# Design review: a nanobody against the FecR N-terminal domain-containing protein of *Nitrosospira briensis*

The target is the FecR N-terminal domain-containing protein from *Nitrosospira briensis*, possibly one domain of it.

Target sequence: MAGVQREDIVWKTAVEWVIREHGSSNSADLKELIAWLNQDSSHRAAYEEASRIWLLAVFVPSSTPPSNE

Starting nanobody sequence: QVQLVETGGGLVQTGGSLRLSCKASGRTSDIYDMGWFRQAPGKERDFVAKITVAIDLPTYADSVKGRFTISRDNASNMVYLLMNNLKPEDTAVYYCAALLQNPLGGGGVSWEGYWGQGTQVTVSS

Here is the predicted structure of the unmutated complex.
Amino acid sequence: MAGVQREDIVWKTAVEWVIREHGSSNSADLKELIAWLNQDSSHRAAYEEASRIWLLAVFVPSSTPPSNE
Amino acid sequence: QVQLVETGGGLVQTGGSLRLSCKASGRTSDIYDMGWFRQAPGKERDFVAKITVAIDLPTYADSVKGRFTISRDNASNMVYLLMNNLKPEDTAVYYCAALLQNPLGGGGVSWEGYWGQGTQVTVSS
């Protein structure tokens, strides 16, 4: 059960990083982010999934890409 | 405004390799992330890989880790996706994508996404 609580904390931290990175004030320190990602492979995995979710929300669902050039 | 042009798609056999290229032009200095999505028939467009330009940080979907490598050429605004050990489930239209950071008059930022027209990758059994 300790692994489940640690995974919840890691996930919440990753989500916070993604929010800070893309906030209107852009308060994230990218050097600090890199340091956190390098601490544990689970940190990078969580950040990658949180980033995927955010990018999909920004770009998709688009049934018509903005490709009219 | 940013224009993205993909090249390098094609037909390959299972276990094969391809390298996709994406050339960015226009407001390329505002690009924050550049990378790839893909859309298989009957499915929603999904994330594959990106690179965060300012810190050269790659990010991968779990389904492609260890098989795909994203890289960027600083001088040419090119992004590459090297796809190794291809599987039939990698068959999709691959879209280059760029996320631009736009400064706002009030001191904040906004985010704007751009797509290329897509390149077909087909992996045969």

All structures and binding effects below were computed, and none has been measured. Residues are numbered sequentially along each chain, not by an antibody scheme.

## Trial 1: Y32I + L99A + Q101R

Y32I in CDR1 was combined with L99A and Q101R in CDR3, and the triple mutant was predicted to be beneficial, so it became the working design. Binder Tyr32 had hydrogen-bonded to target Glu21; Ile32 instead rested against target His22 and Trp54. Leu99 had touched target Trp54 and Phe59, while the smaller Ala99 met Trp54 and Val58. Gln101 had made almost no contact, but Arg101 hydrogen-bonded to the backbone of target Glu21 and His22. The binder also shifted on the target, losing the salt bridge from its Asp46 to target Arg52. A positive charge near Glu21 probably suits this site, but the three mutations cannot be ranked separately.

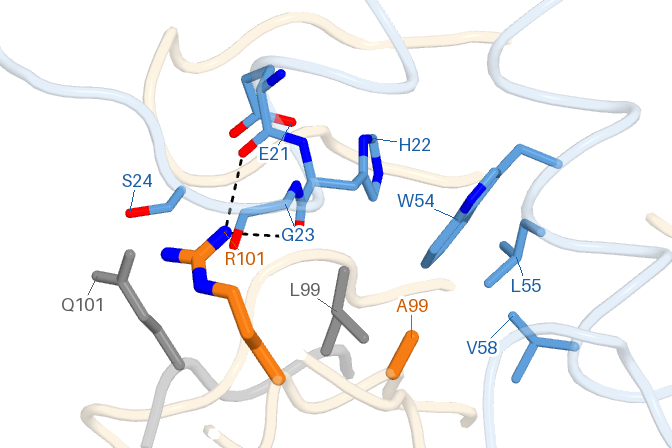
Close-up of L99A and Q101R near target Glu21, His22, Trp54 and Val58, with old side chains gray, new ones orange and target residues blue. Each close-up shows one of several predicted models, with close polar atoms joined by dashes; the description keeps to bonds found in a majority of the models.

## Trial 2: I32Q + T52H + I55M

I32Q in CDR1 was joined by T52H and I55M in CDR2, and predicted affinity fell sharply, so the working design stayed as it was. Before the change, binder Ile32 lay against target His22 and Trp54, Thr52 hydrogen-bonded to target Ser51, and Ile55 sat among target Leu30, Leu33, Ile34 and Tyr47. The model could not place the mutant reliably, so there are no new contacts to compare. Polar Gln32 may fit poorly beside Trp54, but any of the three mutations could be responsible.

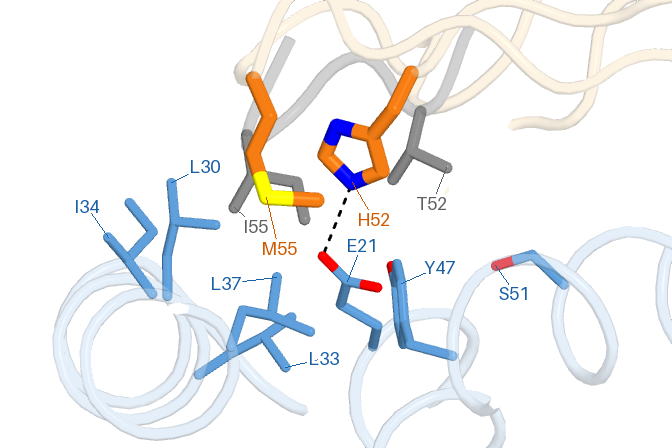
Close-up of I55M and T52H near target Leu30, Leu33, Ile34, Tyr47 and Ser51.

## Trial 3: L57F + S110P

L57F in CDR2 and S110P in CDR3 together were expected to give a weaker binder, and neither was kept. Phe57 actually touched more of the target than Leu57 had: Leu37, Arg44 and Glu48 as well as Tyr47. Pro110 gained contact with target Val58, where Ser110 had no steady partner. Elsewhere, however, binder Ile32 lost target Trp54, and both Arg101 and Trp111 lost hydrogen bonds to the backbone of target His22. Those losses may outweigh the local gains, though the pair does not show which mutation caused them.

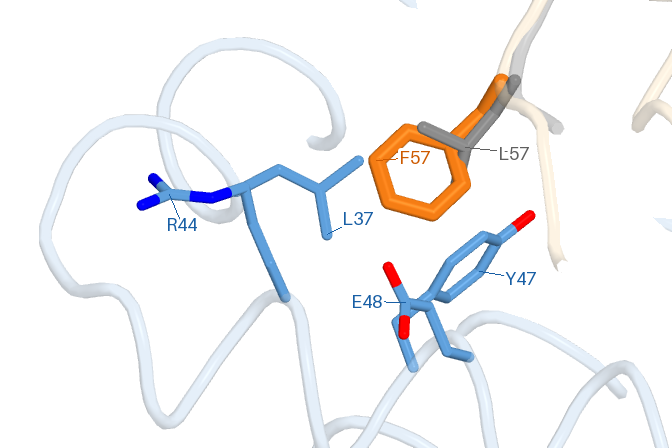
Close-up of L57F beside target Leu37, Arg44, Tyr47 and Glu48.

## Trial 4: R101E

R101E, a single charge reversal in CDR3, was predicted to be strongly deleterious, and the working design kept Arg101. That arginine hydrogen-bonded to the backbone of target Glu21 and His22 and lay against Gly23. No dependable pose emerged for Glu101, so its contacts are unknown. The likely reason is charge: a negative side chain would be placed near the negative target Glu21.

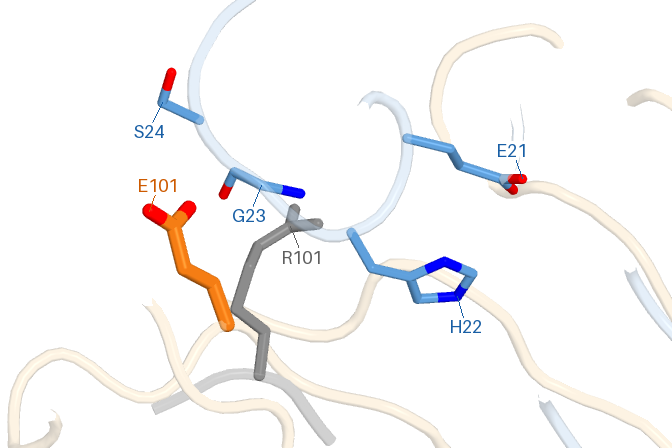
Close-up of R101E near target Glu21, His22, Gly23 and Ser24.

## Trial 5: A99S

A99S, a small change in CDR3, brought a large fall in predicted affinity and was not carried forward. Ala99 of the binder sat against target Trp54 and Val58. The serine variant had no trustworthy pose, so the contacts themselves do not explain the drop. One plausible inference is that a polar hydroxyl is unwelcome against these two nonpolar side chains.

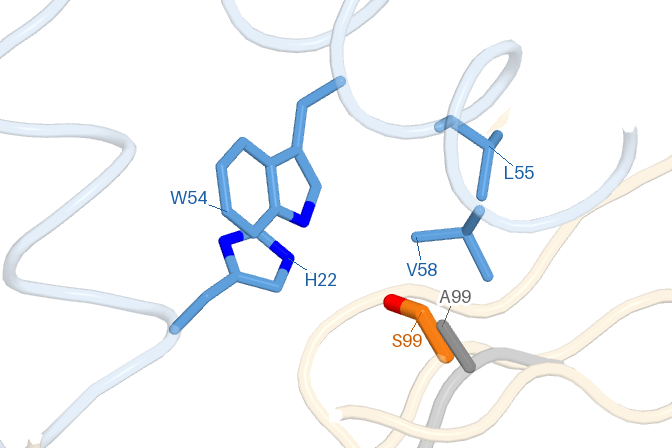
Close-up of A99S near target His22, Trp54, Leu55 and Val58.

## Trial 6: T52M

T52M in CDR2 was expected to be a far weaker binder, so Thr52 remained in the working design. Thr52 hydrogen-bonded to target Ser51. Methionine is longer and has no hydroxyl, so it could not replace that bond, which may account for the drop. The prediction gave no reliable position for Met52 to confirm this.

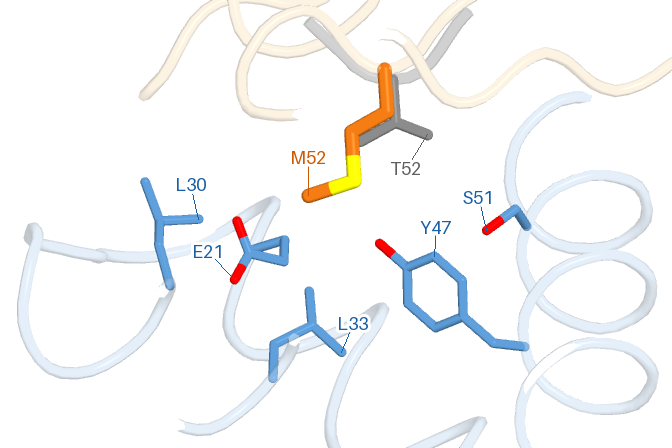
Close-up of T52M near target Glu21, Leu30, Leu33, Tyr47 and Ser51.

## Trial 7: L104I

L104I in CDR3 was predicted to be neutral, and the working design was left unchanged. Neither Leu104 nor Ile104 held a steady contact with the target. Swapping one nonpolar side chain for another of the same size, away from the interface, would be expected to matter little.

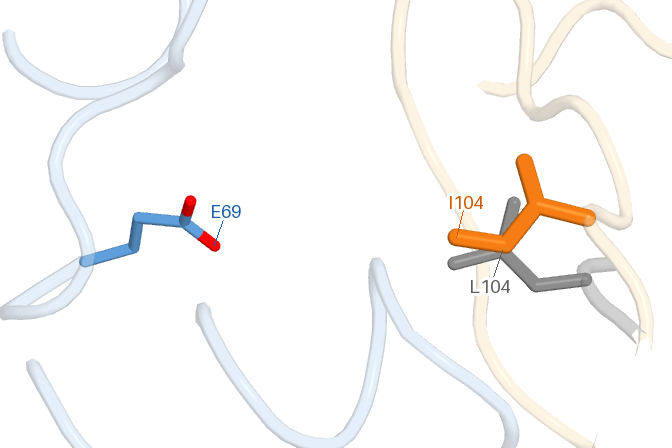
Close-up of L104I, with target Glu69 shown.

## Trial 8: L57Y

L57Y in CDR2 raised predicted affinity, and Tyr57 entered the working design. Leu57 had touched only target Tyr47. Tyr57 reached target Leu37, Tyr47 and Glu48, and also hydrogen-bonded to Glu48. The hydrogen bond from binder Lys50 to target Ser51 was lost, yet the prediction still improved. Tyrosine probably suits this spot because it pairs an aromatic ring with a hydroxyl that can bond to Glu48.

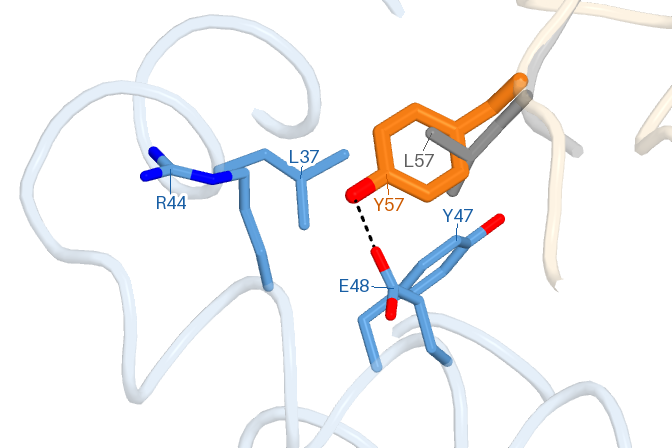
Close-up of L57Y beside target Leu37, Arg44, Tyr47 and Glu48.

## Trial 9: D56G + W111Y

D56G in CDR2 and W111Y in CDR3 were together expected to give a stronger binder, and both were carried forward. Position 56 had no steady target contact before or after. Trp111 had touched target His22, Trp54 and Pro65 and hydrogen-bonded to the backbone of His22; Tyr111 kept only Trp54 and Pro65. Meanwhile, binder Lys50 gained hydrogen bonds to the side chain and backbone of target Ser51, and Thr52 gained one to target Glu21. These new polar contacts may explain the gain, but the pair does not show which mutation brought them.

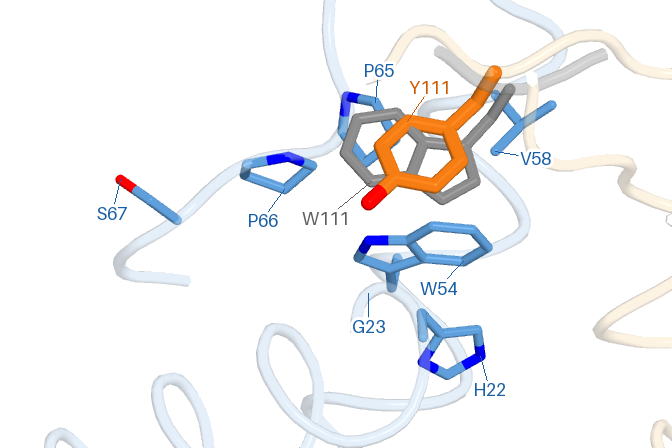
Close-up of W111Y near target His22, Trp54, Val58 and Pro65.

## Trial 10: T52V + Y57T + T59S

Three CDR2 mutations, T52V, Y57T and T59S, were predicted to be strongly deleterious together, and the working design stood. Val52 lost the hydrogen bond that Thr52 had made to target Glu21. Thr57 kept contact with target Tyr47 but lost Leu37 and Glu48, including the hydrogen bond to Glu48. Ser59 still touched Glu48 and added a hydrogen bond to its backbone. The missing polar contacts at 52 and 57 probably contributed, in proportions this trial cannot settle.

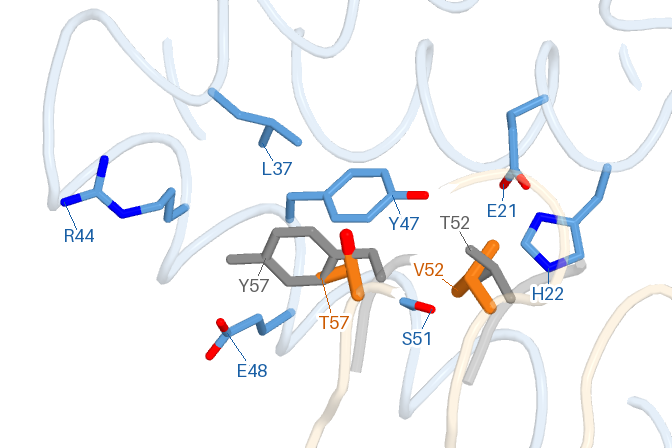
Close-up of Y57T and T52V near target Glu21, Leu37, Tyr47, Glu48 and Ser51.

## Trial 11: I55F + Y57R + A99P

I55F and Y57R in CDR2, with A99P in CDR3, caused a large drop in predicted affinity, and none was retained. Binder Ile55 had been in contact with target Glu21, Leu30, Leu33 and Ile34, Tyr57 with Leu37, Tyr47 and Glu48, and Ala99 with Trp54 and Val58. With no credible pose for the triple mutant, the loss cannot be assigned to any one position. Phenylalanine's extra bulk at 55 is one possible problem among several.

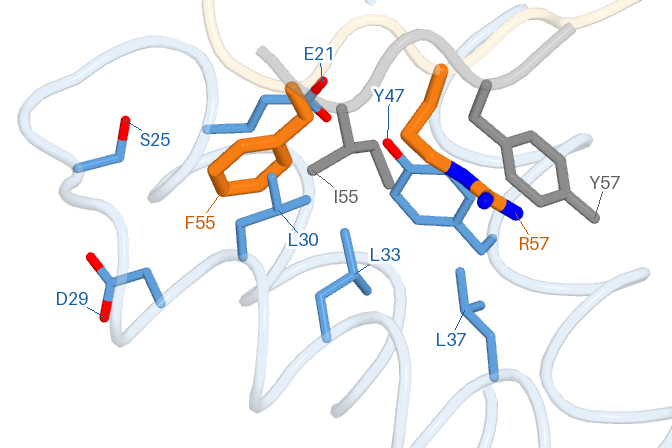
Close-up of I55F and Y57R near target Glu21, Leu30, Leu33, Leu37 and Tyr47.

## Trial 12: K50Y + Y57G + E112V

K50Y and Y57G in CDR2 plus E112V in CDR3 were expected to weaken binding severely, so the working design did not change. Lys50 had hydrogen-bonded to target Ser51 and rested against Leu55, while Glu112 made only a marginal contact with Val58. Gly57 has no side chain to replace Tyr57's contacts with target Leu37, Tyr47 and Glu48, which is a likely part of the loss. The variant's pose was too uncertain to say more.

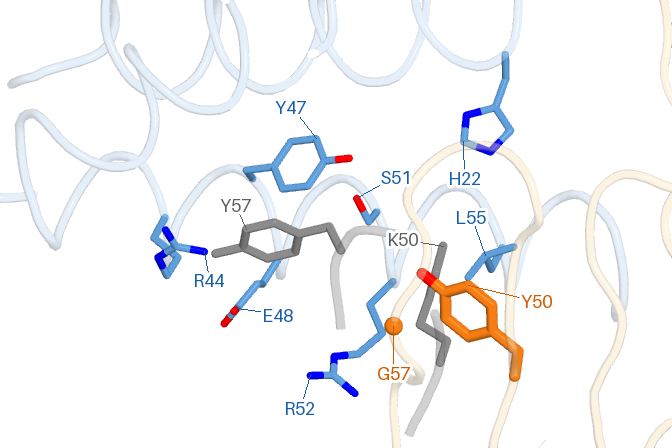
Close-up of K50Y and Y57G near target Tyr47, Glu48, Ser51 and Leu55.

## Trial 13: Y57D + Y111L + G113S

Y57D in CDR2, with Y111L and G113S in CDR3, was predicted to be strongly deleterious and was set aside. Tyr57 had hydrogen-bonded to target Glu48, and Tyr111 had lain against target Trp54 and Pro65; Gly113 was only marginally involved. Asp57 would bring a negative charge near Glu48, a plausible source of repulsion. The model did not settle on a pose, and the other two mutations may also have contributed.

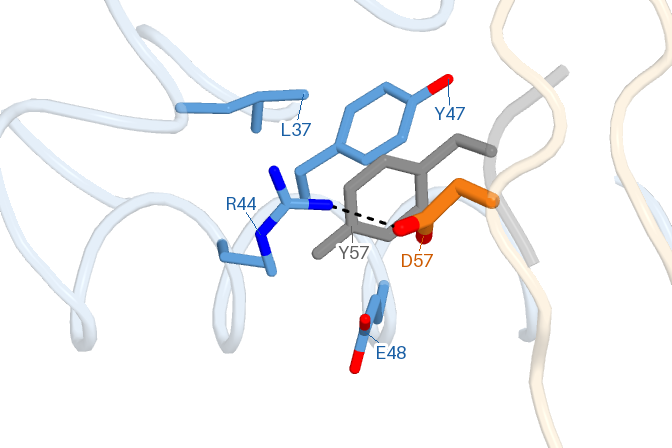
Close-up of Y57D beside target Leu37, Arg44, Tyr47 and Glu48.

## Trial 14: Y57N + A98W + E112W

Y57N in CDR2 and two tryptophans in CDR3, A98W and E112W, sent predicted affinity down steeply; the working design was kept. Ala98 and Glu112 had made only slight contact with target Phe59 and Val58 respectively. Asn57 is polar but lacks the aromatic ring that Tyr57 set against target Leu37 and Tyr47. That loss, the added bulk of the tryptophans, or both could be to blame, and no firm pose was available to decide.

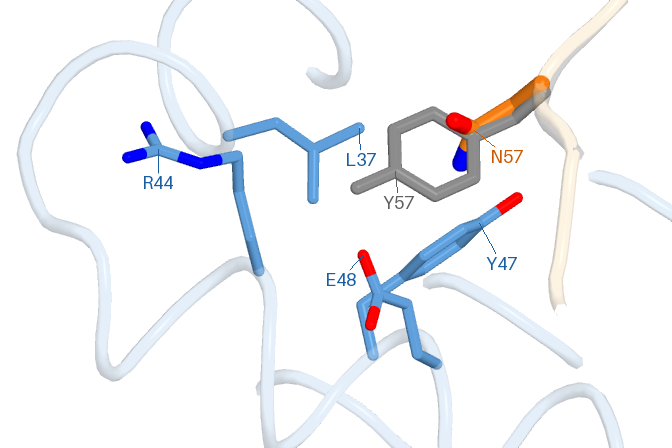
Close-up of Y57N, laid onto the earlier design's pose, beside target Leu37, Arg44, Tyr47 and Glu48.

## Trial 15: I55N + Y57G

I55N and Y57G, both in CDR2, were expected to make a much weaker binder, and neither was adopted. Ile55 had occupied a largely nonpolar patch formed by target Leu30, Leu33 and Ile34, beside Glu21. Polar Asn55 probably suits that patch poorly, while Gly57 removes the tyrosine side chain altogether. The two effects cannot be separated, and the mutant's placement was not reliable.

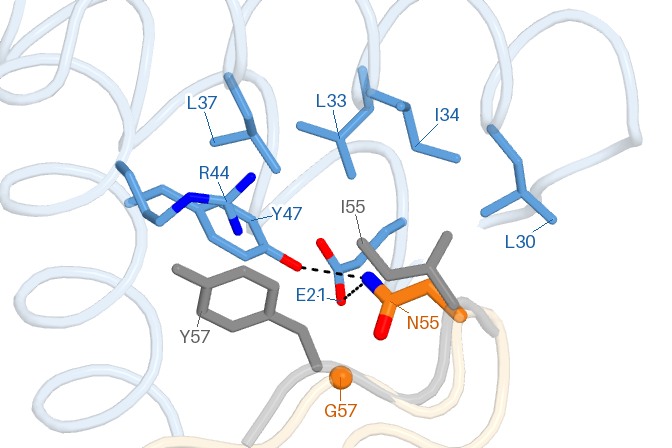
Close-up of I55N and Y57G near target Leu30, Leu33, Ile34, Leu37 and Tyr47.

## Trial 16: T52S + T59S

T52S and T59S, two threonine-to-serine mutations in CDR2, lowered predicted affinity, and both threonines stayed. Ser52 kept the hydrogen bond to target Glu21 but not the packing against it, and Ser59 still touched target Glu48. Binder Lys50 lost its hydrogen bonds to target Ser51, and Ile55 lost contact with Glu21. The missing methyl groups may have loosened this region, though the two positions were not tested apart.

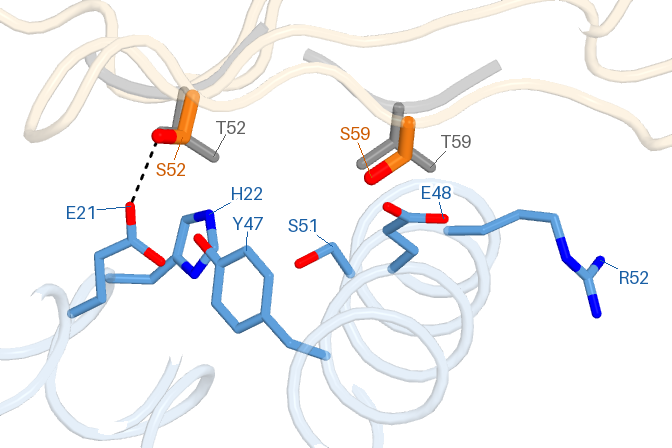
Close-up of T52S and T59S near target Glu21, Tyr47, Glu48 and Ser51.

## Trial 17: Y111K

Y111K in CDR3 was predicted to be strongly deleterious, and Tyr111 was retained. Tyr111 had contacted target Trp54 and Pro65; Lys111 touched Val58 instead. Binder Arg101 also lost its hydrogen bond to the backbone of target Gly23. Replacing an aromatic side chain with a charged, flexible one probably gave up a favorable match to Trp54.

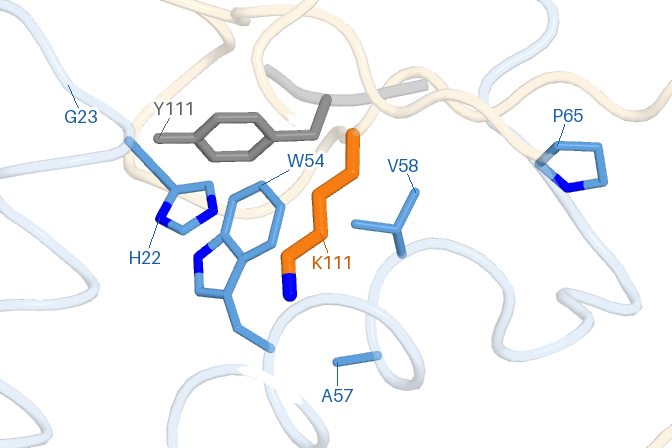
Close-up of Y111K near target His22, Trp54, Val58 and Pro65.

## The overall best

The best design was the one reached in Trial 9. It differs from the start by Y32I, D56G, L57Y, L99A, Q101R and W111Y, and is expected to be a far stronger binder.

Final nanobody sequence: QVQLVETGGGLVQTGGSLRLSCKASGRTSDIIDMGWFRQAPGKERDFVAKITVAIGYPTYADSVKGRFTISRDNASNMVYLLMNNLKPEDTAVYYCAAALRNPLGGGGVSYEGYWGQGTQVTVSS

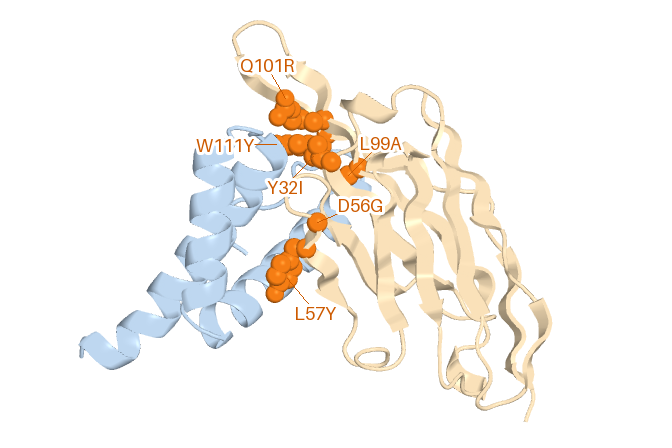
The whole final complex, with the target in pale blue, the binder in pale orange and the side chains that differ from the start as orange spheres.

## What this target wants from a binder

The predictions favor a CDR2 that combines a nonpolar residue with well-placed polar ones. Position 55 sits against target Leu30, Leu33 and Ile34, and isoleucine is the side chain to keep; methionine, phenylalanine and asparagine all came with large predicted losses, though always alongside other mutations. Position 57 favors tyrosine, which meets target Leu37, Tyr47 and Glu48. Its gain over leucine was seen alone, whereas the replacements tried later were all tested in combinations. Threonine is favored at 52: methionine alone was strongly unfavorable, and even serine fared worse when paired with T59S. Lys50, which bonds to target Ser51, is also worth keeping, though its one replacement was not isolated.

In CDR3, position 101 favors a positive charge near target Glu21 and a negative one should be avoided. Position 99 favors a small, nonpolar alanine beside target Trp54 and Val58; even serine was costly. Position 111 favors an aromatic residue against Trp54 and Pro65, and lysine is a poor substitute. In CDR1, isoleucine at 32 looks better than glutamine near His22 and Trp54, but both changes there came in groups. Position 104 has no steady contact and tolerated isoleucine, so it offers little to gain from similar swaps.